# Nanobody edits against arsenate reductase

The target is arsenate reductase from Pseudomonadota.

Target sequence: MLTIYHNPRCSKSRETLALTEAFAAQHGLELNVVDYQKTPLNRQQLAELHQVLQSEGAVSVTAMVRDNEDEFSALQLSNANDAQLLDALASHPKLLQRPIVRFNQRAAIGRPPELVKAILVAP

Starting nanobody, numbered sequentially rather than by an antibody scheme: EVQLVESGGGLVQPGGSLTLSCAASGFTISDLPLAWYRQAPGKKRELVAFISYLGILVYMDSVKGRFTISRDNAKNSVYLQMNSLRAEDTAVYYCAAISFRRYTRSWGQGTLVTVSS

Structure prediction before any mutation:
Amino acid sequence: MLTIYHNPRCSKSRETLALTEAFAAQHGLELNVVDYQKTPLNRQQLAELHQVLQSEGAVSVTAMVRDNEDEFSALQLSNANDAQLLDALASHPKLLQRPIVRFNQRAAIGRPPELVKAILVAP
Amino acid sequence: EVQLVESGGGLVQPGGSLTLSCAASGFTISDLPLAWYRQAPGKKRELVAFISYLGILVYMDSVKGRFTISRDNAKNSVYLQMNSLRAEDTAVYYCAAISFRRYTRSWGQGTLVTVSS
């Protein structure tokens, strides 16, 4: 299963989408493109995504959060623990860092977009 | 009927150039991701170059800097400019239109490119 959590207005997200599409084209794969602001992830889905992001090493929940959004300051998230950050992400989808690509049990944040190449490898 | 017809293949010396063309009929290419693939003797068909429906270009490392994919929506056609050709580029080349939601590809018979001294 190949999925990208995508924001069409973000240039890094558009570039990462093209890389992910090329991988899908190379290997004959379906690609699920999720506009995460229109179809938000729930708390359980966010916790699972955090687990999958750690397939190649430790990744904090803070890496999944955009700290330059007004909601970050308004919710006082600078000292939040992982549980509080996941709750905030579920309630405020704009806080989710993007793009995120998941392939089976591996995931990467495409910032820069090239980082997703590490998880886009043939099974 | 949906068709893609590749043309422009031939024999070329190493270091040379060719332009491949792919004419689409029965559908409009402007809203689709498009790609060129190639299949060398005894090898799997592999992606060479990709263009998203938004015009973002992706190249496999083996051709990056030498090949350019483009499209002309007015002519309903996609092109592959191949420069600095090497013997390893010898293959049958196929263009494709791709749908990722139900993963389908349409392609034609291909066009042979032979790079030989």

All structures and binding outcomes here are computed predictions, not measurements.

## Round 1: R102→K

What happens when lysine replaces the binder's R102, a CDR3 residue that only grazes target E30?

Computed binding holds level, and the parent, the best design so far, stays. Lysine keeps both the positive charge and the marginal contact.

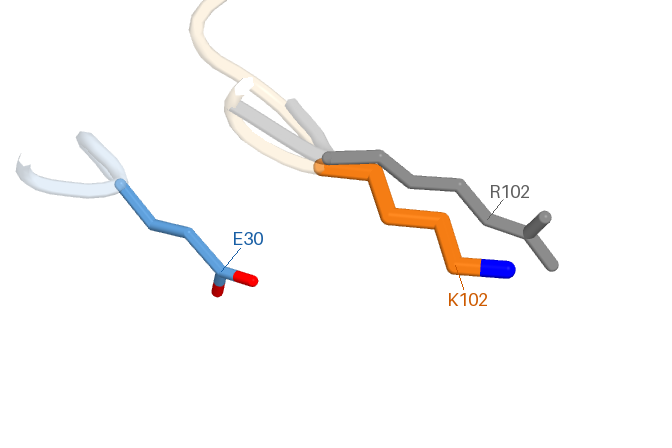
R102→K beside target E30, with the old side chain gray, the new one orange and the target blue. Each close-up shows one of several predicted models, with close polar atoms joined by dashes; the discussion ignores those that don't recur across predictions.

## Round 2: F50→N

In CDR2, binder F50 rests against target E21, A22 and A25. How does asparagine fare there?

The modelled interface deteriorates sharply, and F50 stays. No reliable binding arrangement emerges; a small polar amide is probably a poor cover for these helical alanines.

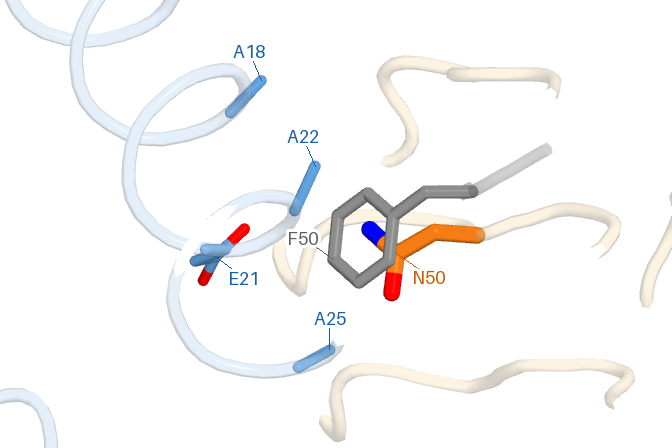
F50→N with target A18, E21, A22 and A25.

## Round 3: P33→R/Y103→K

Binder P33, in CDR1, skims target E21, while Y103, in CDR3, hydrogen-bonds to the target's A25 backbone and lies against G28, L29 and E30. What follows from arginine at 33 and lysine at 103?

Computed binding goes up, and this becomes the parent. R33 forms a salt bridge with target E21, and K103 with E30, although the tyrosine's other contacts go and binder F100 leaves target A25. Charge pairing likely helps, but neither edit can be credited alone.

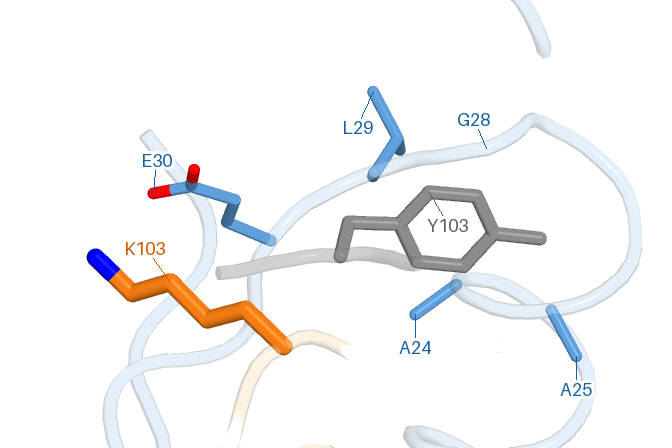
Y103→K with target A24, A25, G28, L29 and E30.

## Round 4: R33→H/F50→W

Binder R33 pairs with target E21, and binder F50 covers E21, A22 and A25. What if they become histidine and tryptophan?

The variant is expected to be a much weaker binder and is dropped. Its placement is uncertain. Lost charge, crowding by the larger ring, or both could be responsible.

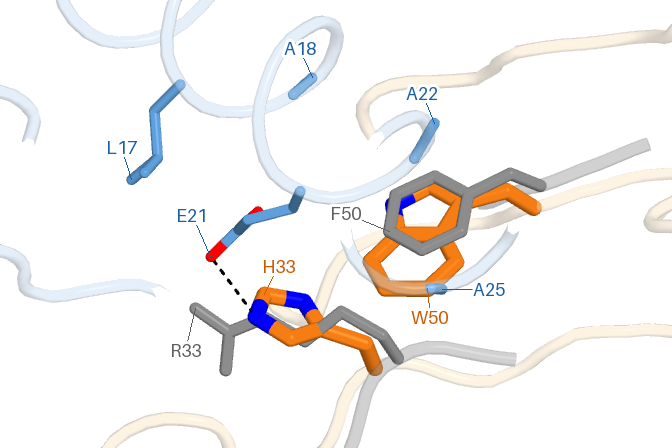
R33→H/F50→W with target L17, A18, E21, A22 and A25.

## Round 5: R105→V

In CDR3, binder R105 touches target A25 and hydrogen-bonds to its backbone. What does valine do?

The modelled interaction gets weaker, so R105 remains. Valine makes no lasting contact, presumably because its side chain is short and cannot donate a hydrogen bond.

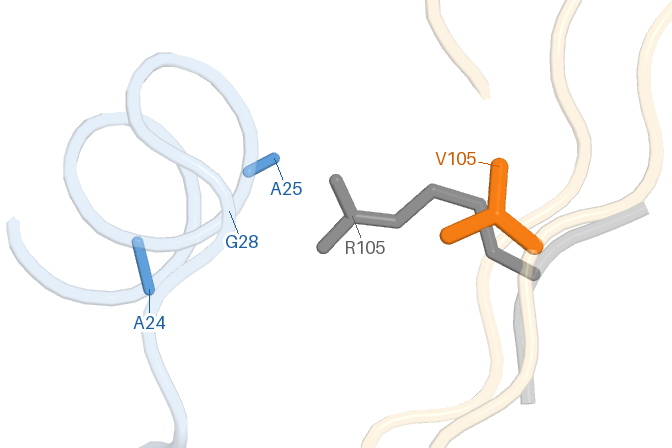
R105→V with target A24, A25 and G28.

## Round 6: V58→Y/F100→L

Binder V58, in CDR2, meets target A18, L19 and A22; F100, in CDR3, meets target E21, A24 and L31. How do tyrosine at 58 and leucine at 100 compare?

Computed binding goes down steeply, and neither is kept. The complex cannot be modelled with confidence. Tyrosine may crowd the helix while leucine fills less space, but their effects are not separated.

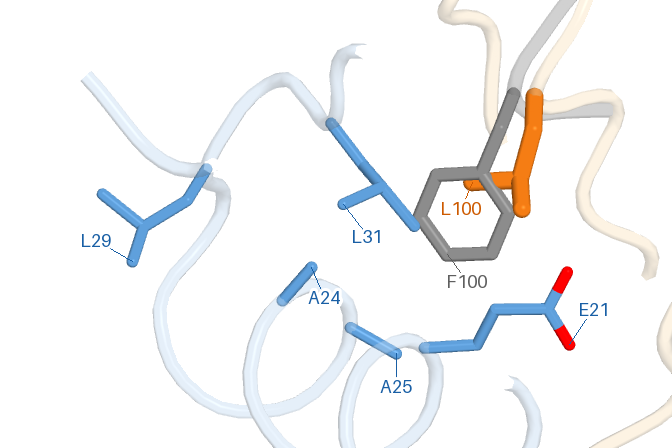
F100→L, laid onto the parent's pose, with target E21, A24, A25, L29 and L31.

## Round 7: R33→Y

What if tyrosine replaces binder R33, the salt-bridge partner of target E21?

The modelled interaction gets far weaker, and R33 stays. No dependable pose is found. Since uncharged proline is tolerated here, the ring's bulk probably matters alongside the lost charge.

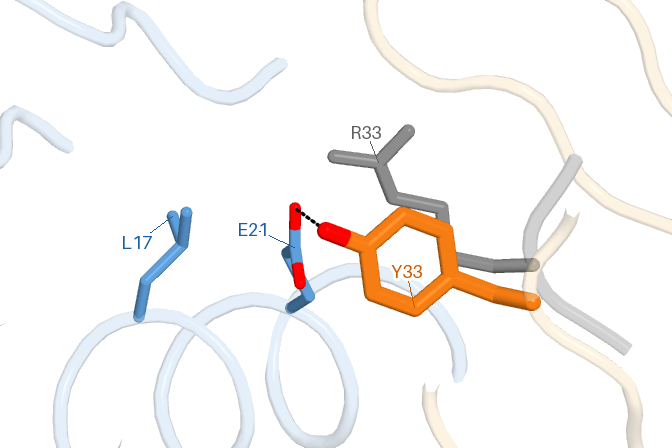
R33→Y with target L17 and E21.

## Round 8: F50→L

How does leucine compare with binder F50 against target E21, A22 and A25?

Computed binding falls a long way, and the edit is discarded. The nanobody has no convincing placement. With asparagine's result, this suggests that the site needs phenylalanine's shape as well as its hydrophobicity.

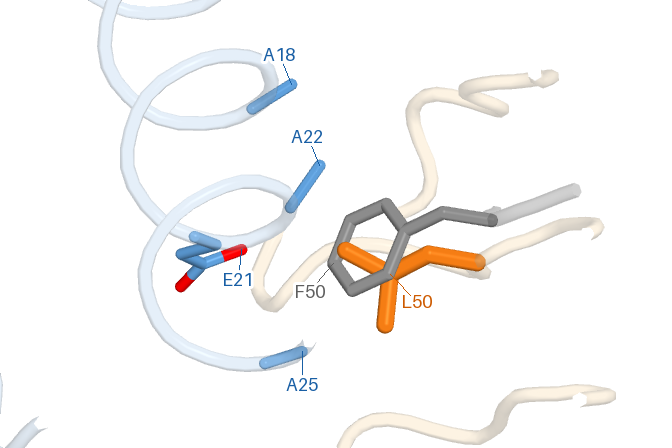
F50→L with target A18, E21, A22 and A25.

## Round 9: I56→M

Binder I56, in CDR2, leans on target R14 and A18. What does methionine change?

The modelled interface deteriorates, so I56 is retained. Methionine touches only A18; its flexible chain may fit the helix less snugly than branched isoleucine.

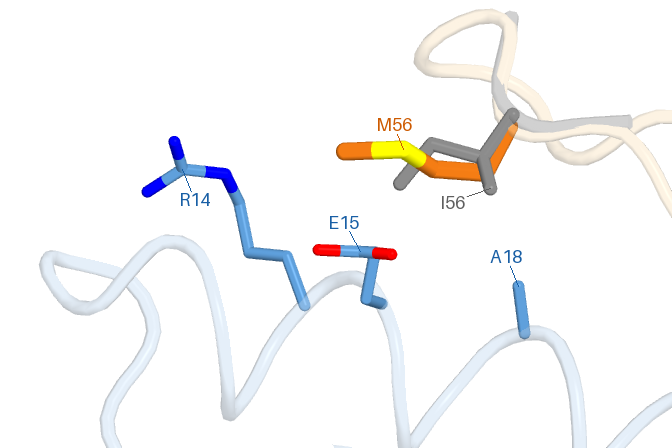
I56→M with target R14, E15 and A18.

## Round 10: L54→Y

Binder L54, also in CDR2, touches target R14. What comes of tyrosine here?

The modelled interface improves, giving a new parent. Y54 contacts target H6, P8, R14 and L17 and hydrogen-bonds to H6. Nearby, binder S52 meets target A18, binder I56 reaches E15, and binder Y53 gains a backbone hydrogen bond with E21, while binder V58 leaves L19. The larger ring plausibly covers more of this surface.

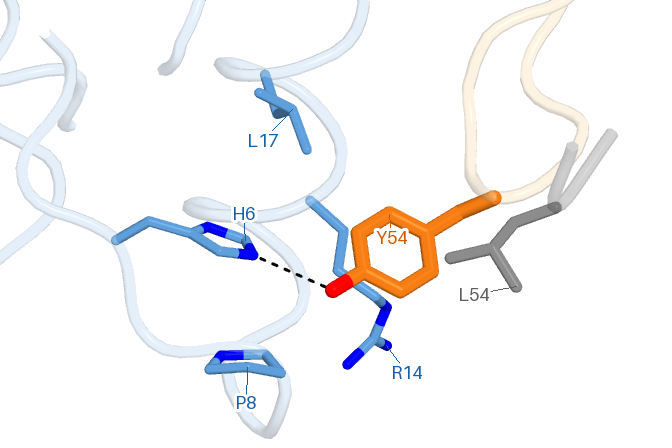
L54→Y with target H6, P8, R14 and L17.

## Round 11: Y53→T

In CDR2, binder Y53 has a backbone hydrogen bond with target E21. What if it becomes threonine?

Computed binding is about the same, and the parent stands. T53 has no stable contact, binder S52 loses target A18, and binder Y54 loses H6, while binder V58 regains L19. The lost contacts seem dispensable or offset.

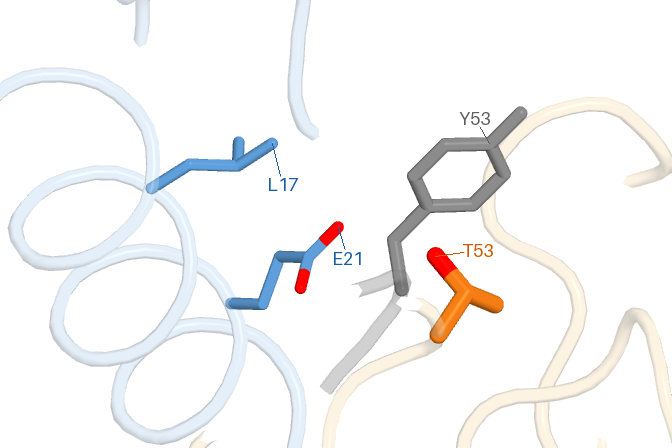
Y53→T with target L17 and E21.

## Round 12: F100→A

What does alanine do in place of binder F100, which sits against target E21, A24 and L31?

A weaker binder is expected, so F100 stays. Alanine makes no steady contact, likely leaving this patch uncovered. Among other shifts, binder F50 loses target A25.

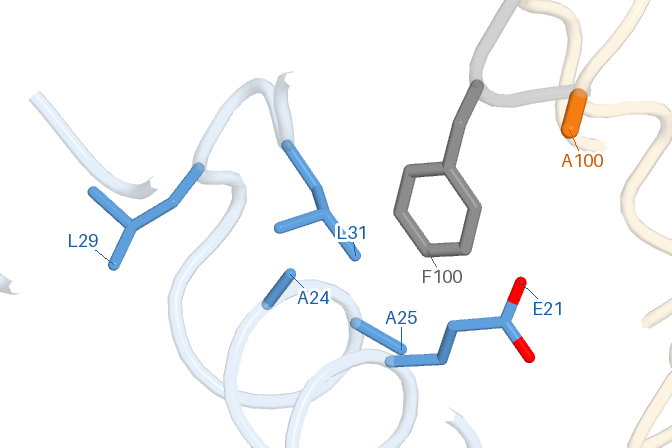
F100→A with target E21, A24, A25, L29 and L31.

## Round 13: Y54→F/I56→F

Binder Y54 hydrogen-bonds to target H6 and touches P8, R14 and L17; binder I56 touches R14, E15 and A18. How does phenylalanine fare at both?

Computed binding goes down, and the pair is dropped. F54 retains only target R14, whereas F56 keeps isoleucine's partners. The missing hydroxyl may matter, but so may the added bulk at 56.

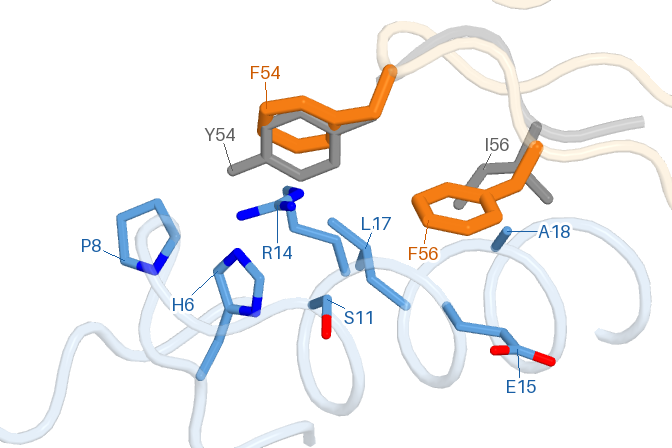
Y54→F/I56→F with target H6, P8, R14, E15, L17 and A18.

## Round 14: Y53→E

What if glutamate replaces binder Y53, with its backbone hydrogen bond to target E21?

The modelled interaction is about as strong as before, and the parent stays. E53 holds no contact, and its neighbours shift as they do with threonine, suggesting that this side chain contributes little.

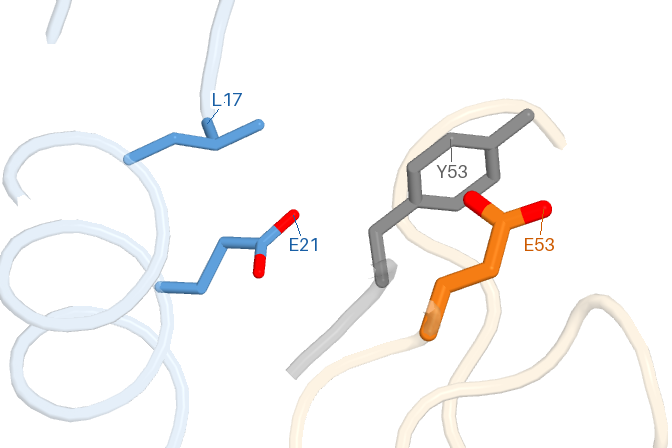
Y53→E with target L17 and E21.

## Round 15: R105→Y

In this parent, binder R105 hydrogen-bonds to the backbone of target A24. How does tyrosine compare?

The modelled interface deteriorates, and arginine is kept. Yet Y105 hydrogen-bonds to the target backbone at A24 and L29 and touches A25 and G28. These contacts do not explain the decline; losing the positive charge might.

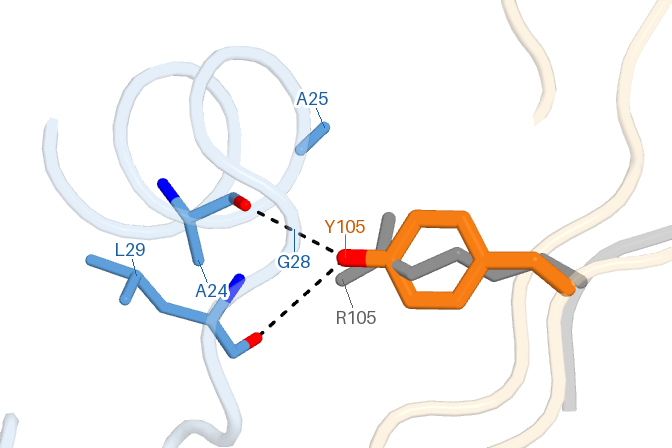
R105→Y with target A24, A25, G28 and L29.

## Round 16: F100→L/R105→E

Binder F100 covers target E21, A24 and L31, and binder R105 bonds to the A24 backbone. What happens with leucine and glutamate, respectively?

The modelled interaction gets weaker, and neither edit carries forward. L100 keeps target E21 and L31 but loses A24, E105 has no stable partner, and binder K103 loses its salt bridge to E30. Reduced packing and an added negative charge near target glutamates could each contribute.

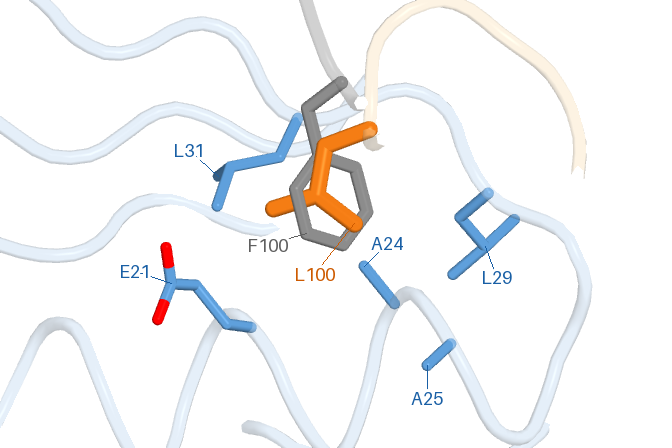
F100→L with target E21, A24, A25, L29 and L31.

## Round 17: Y54→G

Binder Y54 spans target H6, P8, R14 and L17. What does glycine bring?

Computed binding drops, so Y54 remains. Glycine holds none of these contacts, and the absence of side-chain packing is the likely cost.

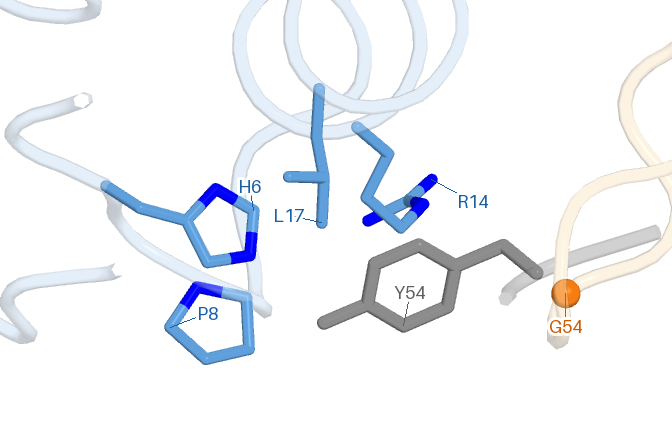
Y54→G with target H6, P8, R14 and L17.

## Round 18: F100→W

How does tryptophan compare with binder F100 against target E21, A24 and L31?

Predicted binding hardly moves, and F100 stays. W100 keeps those partners, adds A25 and hydrogen-bonds to E21. Losses elsewhere may cancel the gain: binder Y53 gives up its bond with E21, and binder Y54 no longer packs against H6.

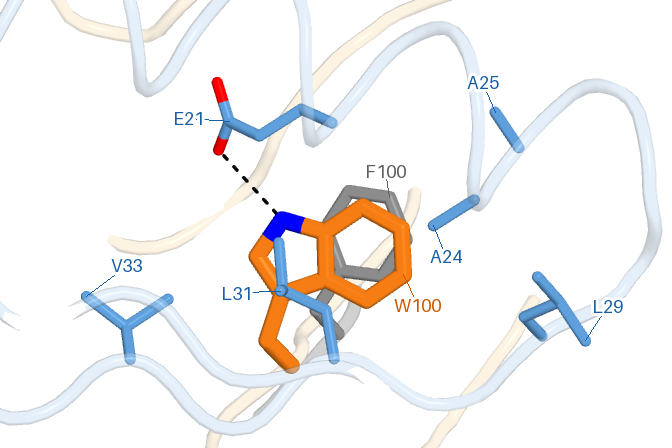
F100→W with target E21, A24, A25, L29, L31 and V33.

## Round 19: L57→P

Binder L57, in CDR2, has no consistent target contact. What happens when it becomes proline?

The modelled interaction gets stronger, and the edit is kept. Proline has no steady contact either, but binder V58 regains target L19 and binder M60 meets Q26. Binder L47 leaves target A22, and binder Y53 and Y54 lose their hydrogen bonds to E21 and H6. Proline may favor a useful backbone shape, though the contacts give no clear explanation.

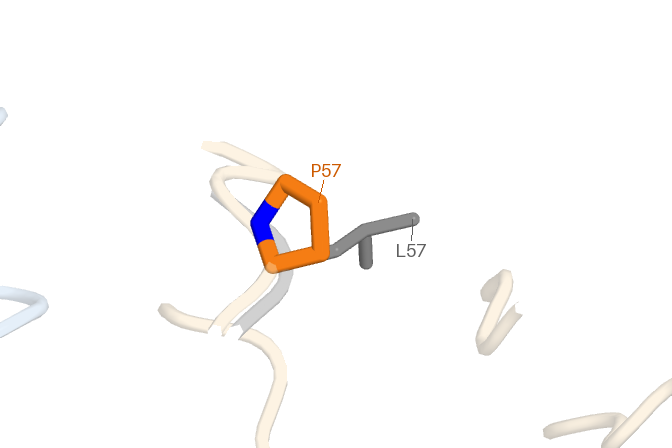
L57→P, with no target residue close enough to be drawn.

## The resulting design

The best design overall carries P33→R/L54→Y/L57→P/Y103→K. Its interface is confidently predicted, and it is expected to be a much stronger binder than the start.

Final sequence: EVQLVESGGGLVQPGGSLTLSCAASGFTISDLRLAWYRQAPGKKRELVAFISYYGIPVYMDSVKGRFTISRDNAKNSVYLQMNSLRAEDTAVYYCAAISFRRKTRSWGQGTLVTVSS

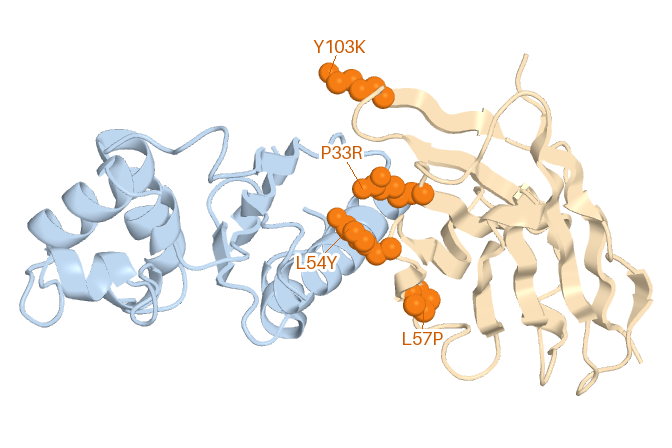
The final complex, with the target pale blue, the binder pale orange and side chains that differ from the start as orange spheres.

## What does this target want from a binder?

The predictions favor closely fitted, largely nonpolar side chains along the target helix from R14 to Q26: phenylalanine at binder position 50, isoleucine at 56, valine at 58, and phenylalanine or tryptophan at 100. Tyrosine is preferred at 54, although it finally touches only target R14. Proline at 57 seems to help indirectly, while 53 tolerates varied side chains. In the binder's framework, Y37 bonds to the target's A25 backbone, and L47 and M60 meet its Q26.

They also favor positive charge: binder R33 and K103, introduced together, pair with target E21 and E30. Arginine is preferred at 105 despite having no steady contact in the final model.

The modelled results argue against replacing binder F50, putting tyrosine at 33 or methionine at 56, and stripping 54 or 100 down to a tiny residue. Extra contacts alone do not ensure stronger predicted binding.